# A helical minibinder on a clostridial phosphoesterase

The starting design was a 70-residue minibinder that laid its second and third helices against a phosphoesterase from Clostridia. Helix 2 offered positive charges to an acidic stretch of the target, while helix 3 supplied most of the nonpolar packing. Every structure and outcome here came from computational prediction, and none was measured at the bench.

Target sequence: MRTLIVSDTHGRHEGLELALKREKPVDLLVHLGDIGDYADYYEALADCPLEAVAGNNDFSVDLPGEQVINIDGFRIFMTHGHYYSVNYDLGELVRAAAAHDCTFAMFGHIHRPVMTTIAGITVLNPGSLSYPRQKGRQRSYMVMTTAPGEQPSVAVHYLDPAQERGSWGFRQ

Starting binder sequence: PLEKLKRAMSPKDWAKVERYRQRAKEAGEYREEILKQLDVMEEYLRKRYPELADELRAVFDQAREEARRQ

Here is the predicted structure of the unmutated complex.
Amino acid sequence: MRTLIVSDTHGRHEGLELALKREKPVDLLVHLGDIGDYADYYEALADCPLEAVAGNNDFSVDLPGEQVINIDGFRIFMTHGHYYSVNYDLGELVRAAAAHDCTFAMFGHIHRPVMTTIAGITVLNPGSLSYPRQKGRQRSYMVMTTAPGEQPSVAVHYLDPAQERGSWGFRQ
Amino acid sequence: PLEKLKRAMSPKDWAKVERYRQRAKEAGEYREEILKQLDVMEEYLRKRYPELADELRAVFDQAREEARRQ
Repeated sequence: MRTLIVSDTHGRHEGLELALKREKPVDLLVHLGDIGDYADYYEALADCPLEAVAGNNDFSVDLPGEQVINIDGFRIFMTHGHYYSVNYDLGELVRAAAAHDCTFAMFGHIHRPVMTTIAGITVLNPGSLSYPRQKGRQRSYMVMTTAPGEQPSVAVHYLDPAQERGSWGFRQ
Repeated sequence: PLEKLKRAMSPKDWAKVERYRQRAKEAGEYREEILKQLDVMEEYLRKRYPELADELRAVFDQAREEARRQ
């Protein structure tokens, strides 16, 4: 399976449109929250199933606050992260994922990409497709590739060019 | 065409039709964004329900006209 992992679109769709143009065909779209009232629209844009959770800014949406999904036998804890002090550290998030027998935890909220392993749990944040907060402020997403019984592959992708791309072509 | 769509579509997909008809009525300053979303949603649903293509086009044409009047 190819899974497109995105978060924190905040009512701006251009990042997802570009990500889909680059990465289609996609088998599953995962959105980690602050999706607004656009889950149906994103399912239509992606033309594949959507799994989403509600973020701290998602009022009056018909989405779970958290959920566990299964991708090719891998249990994945999905949360926006605002319940777990993720600006401070990832300990609470990792404990929650472990309590649900997950080997993956996916979150959003902080608007910066994260890919790390803590206590045997792979922790992923795709960053924001709209309002990146990390140094460099490139919009980002992730692609996860899975097959039954095989190790998952996850890659971070950036929509905005590397700082040096434009400068090396036009240095004066 | 609404009655045929409601009978023939899954409840989840019918809810999408209802949602976007309502968004068209409330488009206001977001008219151009809503028109784009209506086009994307119609294309998606017509692929899933090719036997309902004419009915879907009629309903989404009405929604686009409603959005343009906002």

Each step was compared with the reference, meaning the best design up to that point.

## The two contact helices

Step 1 made four replacements in the binder: Y20→E, R23→H, K36→N and Y44→N. On the target, Y20 had grazed D40 and Y41, R23 had gripped D37, K36 had paired with E17, and Y44 had rested on A44 and D47. The variant was predicted to impair binding severely, and had no reliable placement. Trading away two positive charges and adding a negative one probably suited this acidic surface poorly.

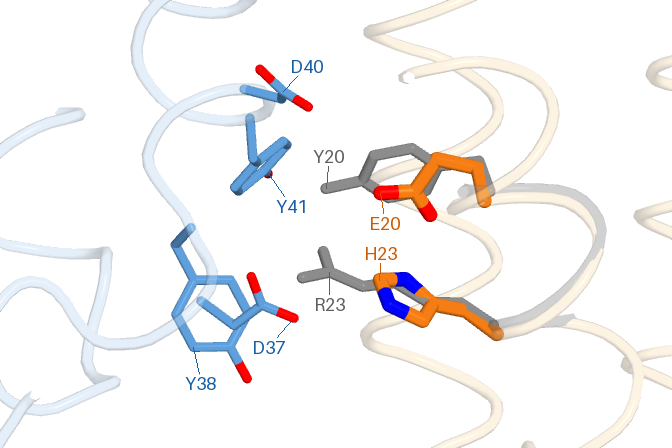
R23→H and Y20→E laid onto the reference pose near target D37, Y38, D40 and Y41, with old side chains gray, new ones orange and target residues blue. Only one of the repeated predictions is pictured each time, with dashes for its possible hydrogen bonds; the discussion ignores those that don't recur across predictions.

Step 2 combined Y20→H, K36→T and Y44→Q with V40→L, whose valine had nestled against the target's Y41, A44 and L45. Again the prediction was for a large loss of binding, with no trustworthy pose. Leucine may have crowded the valine's space, but the other replacements could equally have been responsible.

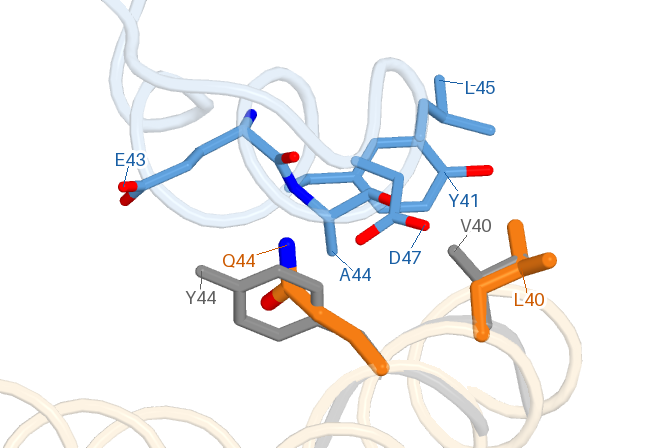
V40→L and Y44→Q laid onto the reference pose beside target Y41, E43, A44, L45 and D47.

Step 3 tested K36→L alone, at the lysine that formed a salt bridge with the target's E17. This was predicted to impair binding. Leucine found no lasting contact, so the charge pair was apparently lost with nothing in return.

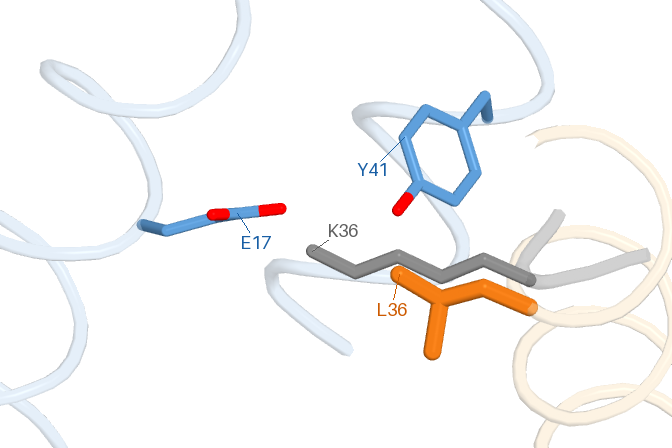
K36→L with target E17 and Y41.

Step 4 brought K16→L, K25→R, Q37→M and M41→I. On the target, K16 had touched D40 and paired with E43, Q37 had leaned on Y41, and M41 on D40 and A44; K25 had no steady partner. Predicted binding was essentially unchanged, and the starting design remained the reference. L16 lost the salt bridge and I41 shifted to the target's Y41, while M37 added the target's Y38 and the binder's R19 and Y20 made new contacts. Gains and losses may have cancelled.

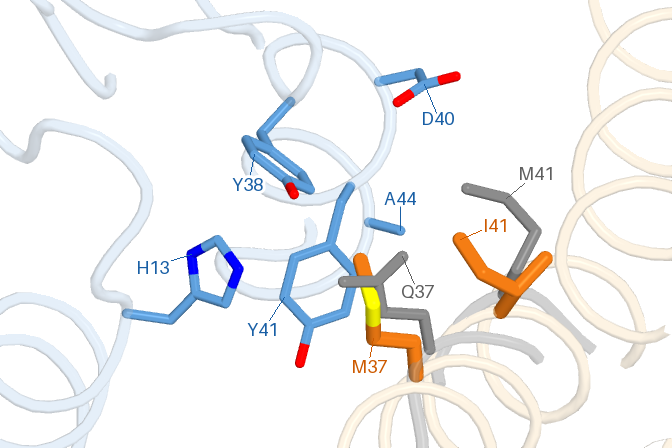
Q37→M and M41→I among target H13, Y38, D40, Y41 and A44.

In step 5 came R23→K, E33→D, V40→D and Y44→G. R23 had held the target's D37, E33 had hydrogen-bonded to its H13, and V40 and Y44 had packed around its A44. Binding was predicted to suffer badly, and no convincing pose emerged. Putting a charge into a nonpolar contact while removing a neighboring ring was a plausible cause.

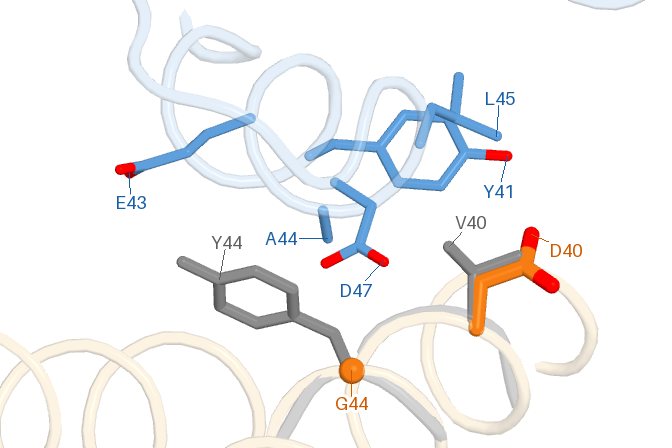
V40→D and Y44→G laid onto the reference pose beside target Y41, E43, A44, L45 and D47.

## The acidic stretch and its tyrosines

Step 6 was the single replacement K12→W, at a lysine paired with the target's E43. Weaker binding was predicted. Tryptophan made no steady contact, suggesting that bulk could not stand in for charge here.

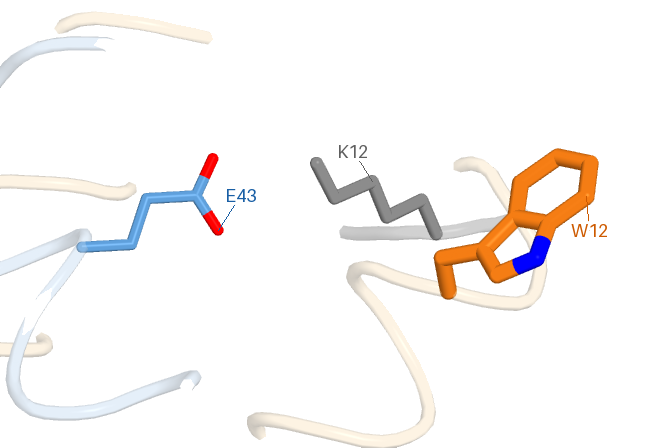
K12→W with target E43.

Step 7 combined R23→K, Y30→R, I34→V and M41→I. R23 had engaged the target's D37 and M41 its D40 and A44, whereas Y30, in a loop, and I34 had no stable target contacts. The set was predicted to improve binding and became the reference. K23 kept the arginine's salt bridge, packing and backbone hydrogen bond, R30 gained a hydrogen bond to the target's Y38, and I41 packed on its D40. V34 still had no partner. The new loop contact may have helped, though no replacement was isolated.

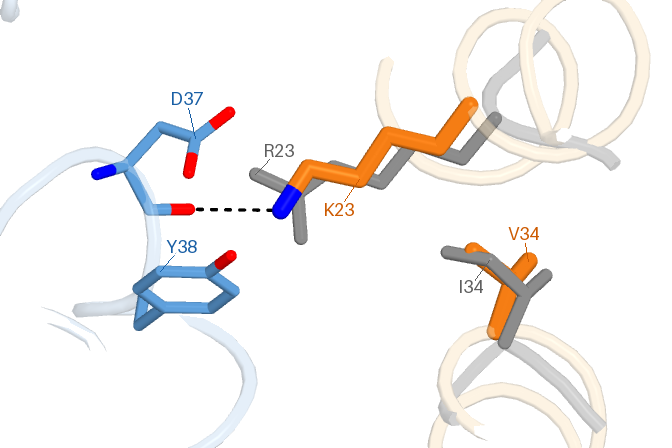
R23→K and I34→V near target D37 and Y38.

Step 8 changed only Y20→Q, where the ring had merely brushed the target's Y38, D40 and Y41. It was predicted to improve binding and was carried forward. Glutamine hydrogen-bonded to the target's D40, likely a better use of the space than a loosely placed ring. The binder's R19 and R30 also gained salt bridges to the target's D62 and D37, respectively. Against that, the binder's K12 lost the target's E43, its D13 came close to that same acid, and its E33 let go of the target's H13.

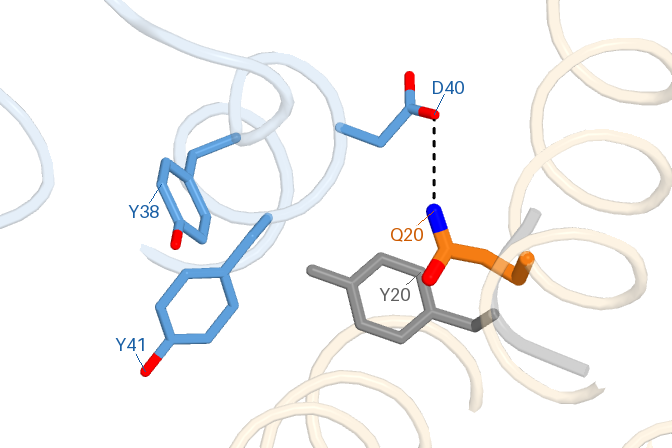
Y20→Q with target Y38, D40 and Y41.

Step 9 introduced K16→M, R21→M, K25→R and Q37→M. K16 had contacted the target's D40 and E43, and Q37 its Y38 and Y41; the other two had no steady partners. The prediction was for improved binding, making this the reference. M16 packed on both acids, M37 lay against both tyrosines, and the binder's K12 regained its salt bridge. Methionine's flexible, nonpolar chain may have fitted these surfaces well. Yet K25→R and Q37→M had also appeared in the neutral step 4, so credit could not be assigned to one replacement.

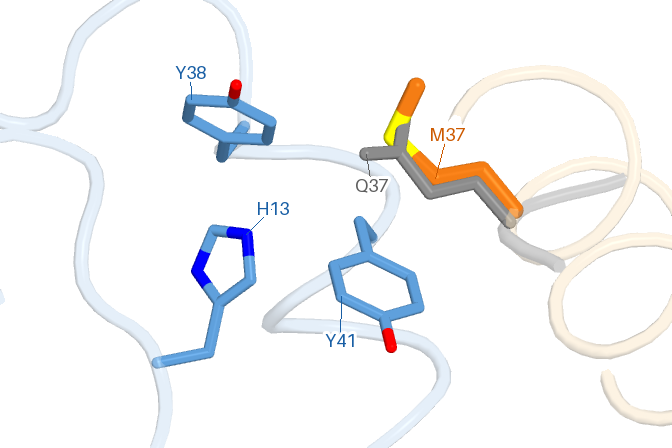
Q37→M with target H13, Y38 and Y41.

## Charge pairs and packing across the interface

Step 10 made R19→L, K23→V, E33→M and K47→E. On the target, R19 had bridged D40 and D62, K23 had held D37, E33 now contacted Y38, and K47 had paired with D47. A steep drop in binding was predicted, without a dependable pose. Stripping positive charges from acidic partners, and reversing one, was the likely reason.

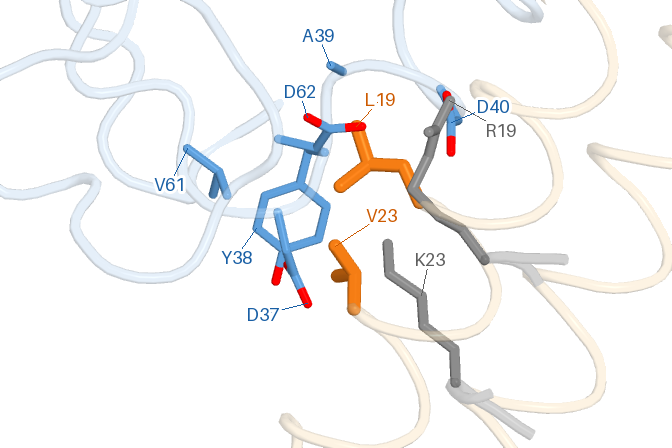
K23→V and R19→L laid onto the reference pose near target D37, Y38, A39, D40, V61 and D62.

Step 11 tried M16→H, Q20→K, E33→N and I41→L. M16, Q20 and I41 had all touched the target's D40, and E33 its Y38. Together these were predicted to impair binding greatly, and the binder could not be placed with confidence. Lysine might have seemed a natural partner for an aspartate, but changing several of that aspartate's neighbors at once may have spoiled the fit.

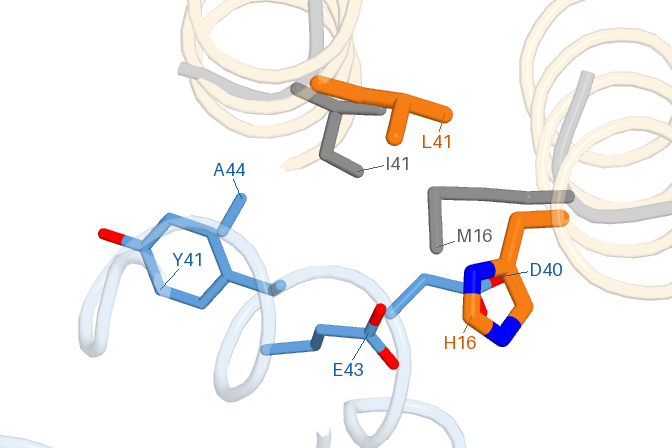
M16→H and I41→L laid onto the reference pose beside target D40, Y41, E43 and A44.

Step 12 comprised Q20→F, E33→L, M37→L and Y44→E. On the target, Q20 had bonded to D40, E33 and M37 had met Y38, and Y44 had covered E43, A44 and D47. Predicted binding fell sharply, leaving no credible pose. A glutamate between the target's E43 and D47 would probably be repelled, and phenylalanine could not supply glutamine's hydrogen bond.

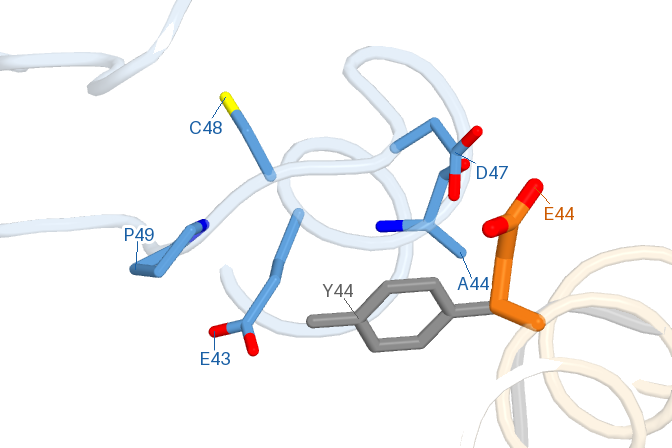
Y44→E laid onto the reference pose near target E43, A44, D47, C48 and P49.

## Around the target's D37 and Y38

Step 13 restored two original residues through M16→K and K23→R, and added R30→H and L38→A. M16 had packed on the target's D40 and E43, K23 and R30 had shared its D37, and L38 had no steady contact. This combination was predicted to impair binding. K16 and R23 both formed salt bridges, but R23 lacked the backbone hydrogen bond, H30 had no partner, and Q20 lost its bond to the target's D40. The restored residues apparently could not make up for those losses.

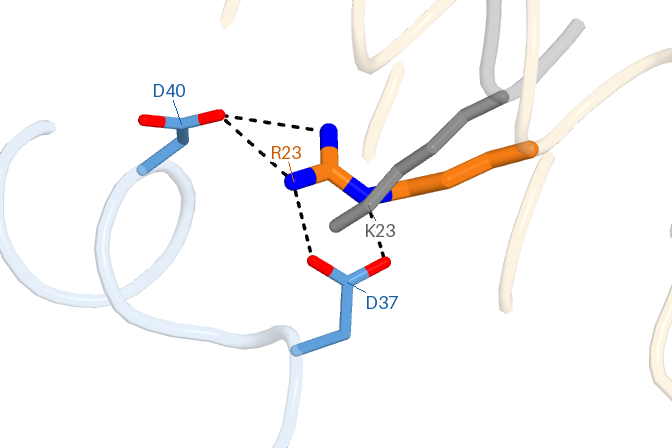
K23→R with target D37 and D40.

Step 14 made M16→N, K23→H, R30→M and M37→Y. M16 had lain on the target's D40 and E43, K23 and R30 had paired with its D37, and M37 had covered its Y38 and Y41. Binding was predicted to be far weaker. Y37 kept both tyrosine contacts and reached the target's H13, but N16 touched only its D40, H23 merely hydrogen-bonded to its D37, and M30 found nothing. Losing both salt bridges to that aspartate, along with contacts from the binder's R19 and Q20, probably outweighed the added packing.

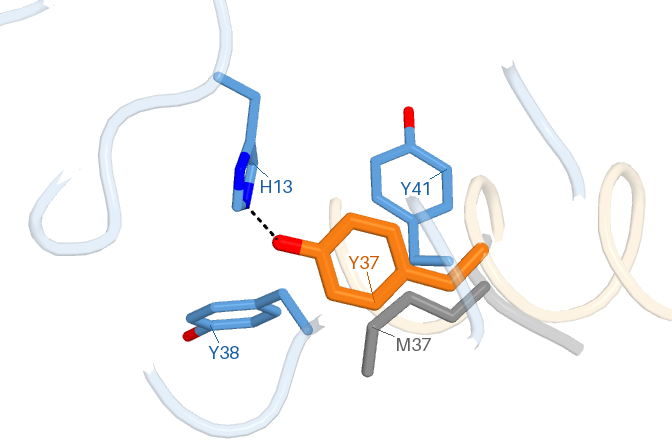
M37→Y with target H13, Y38 and Y41.

Step 15 joined M16→G, R19→M, E33→Q and I41→M. M16, R19 and I41 had surrounded the target's D40, while E33 had bonded to its Y38. The variant was predicted to impair binding heavily, and its pose was uncertain. Glycine tends to destabilize helices and methionine cannot form arginine's salt bridges, so either could have contributed.

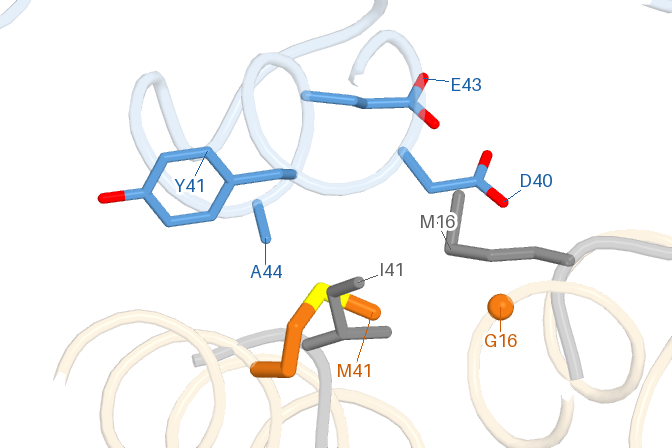
I41→M and M16→G near target D40, Y41, E43 and A44.

Step 16 involved K23→A, E33→N, M37→Y and K47→P. On the target, K23 had held D37, E33 and M37 had contacted Y38, and K47 had paired with D47. The predicted result was a major loss of binding. Y37 again reached the target's H13, but A23, N33 and P47 had no steady contacts. The missing salt bridges likely mattered, and proline may have distorted helix 3.

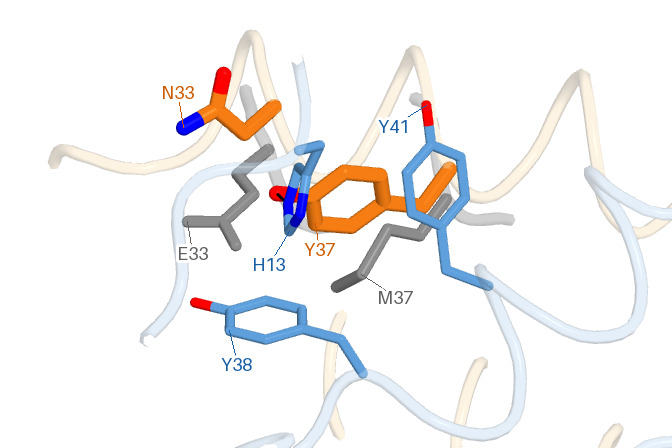
M37→Y and E33→N with target H13, Y38 and Y41.

## What this surface asks of a binder

The best design was the one from step 9, which also carried the replacements from steps 7 and 8. It had a confidently modelled interface and was predicted to bind far better than the start.

Final binder sequence: PLEKLKRAMSPKDWAMVERQMQKAREAGERREEVLKMLDVIEEYLRKRYPELADELRAVFDQAREEARRQ

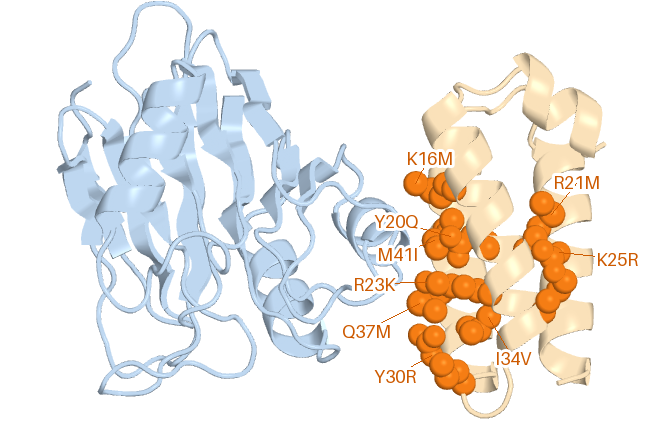
The final complex, with the target pale blue, the binder pale orange and side chains that differ from the start as orange spheres.

The predictions favored positive side chains facing the target's acids: binder K12 at E43, R19 at D40 and D62, K23 and R30 at D37, and K47 at D47. Binder K36 also mattered in the starting design, although its salt bridge was absent from the final interface. At binder position 20, glutamine's hydrogen bond was preferred to a loosely touching tyrosine.

Packing came from the binder's M16 over the target's D40 and E43, and from its M37, V40, I41 and Y44 along the target's Y38, Y41, A44 and L45, with binder E33 bonding to that Y38. The evidence for these came only from grouped replacements. The predictions argued against swapping paired lysines for hydrophobic residues and, less directly, against adding acids near the target's own, stripping charge from binder positions 19, 23 and 30, or giving up the ring at binder position 44.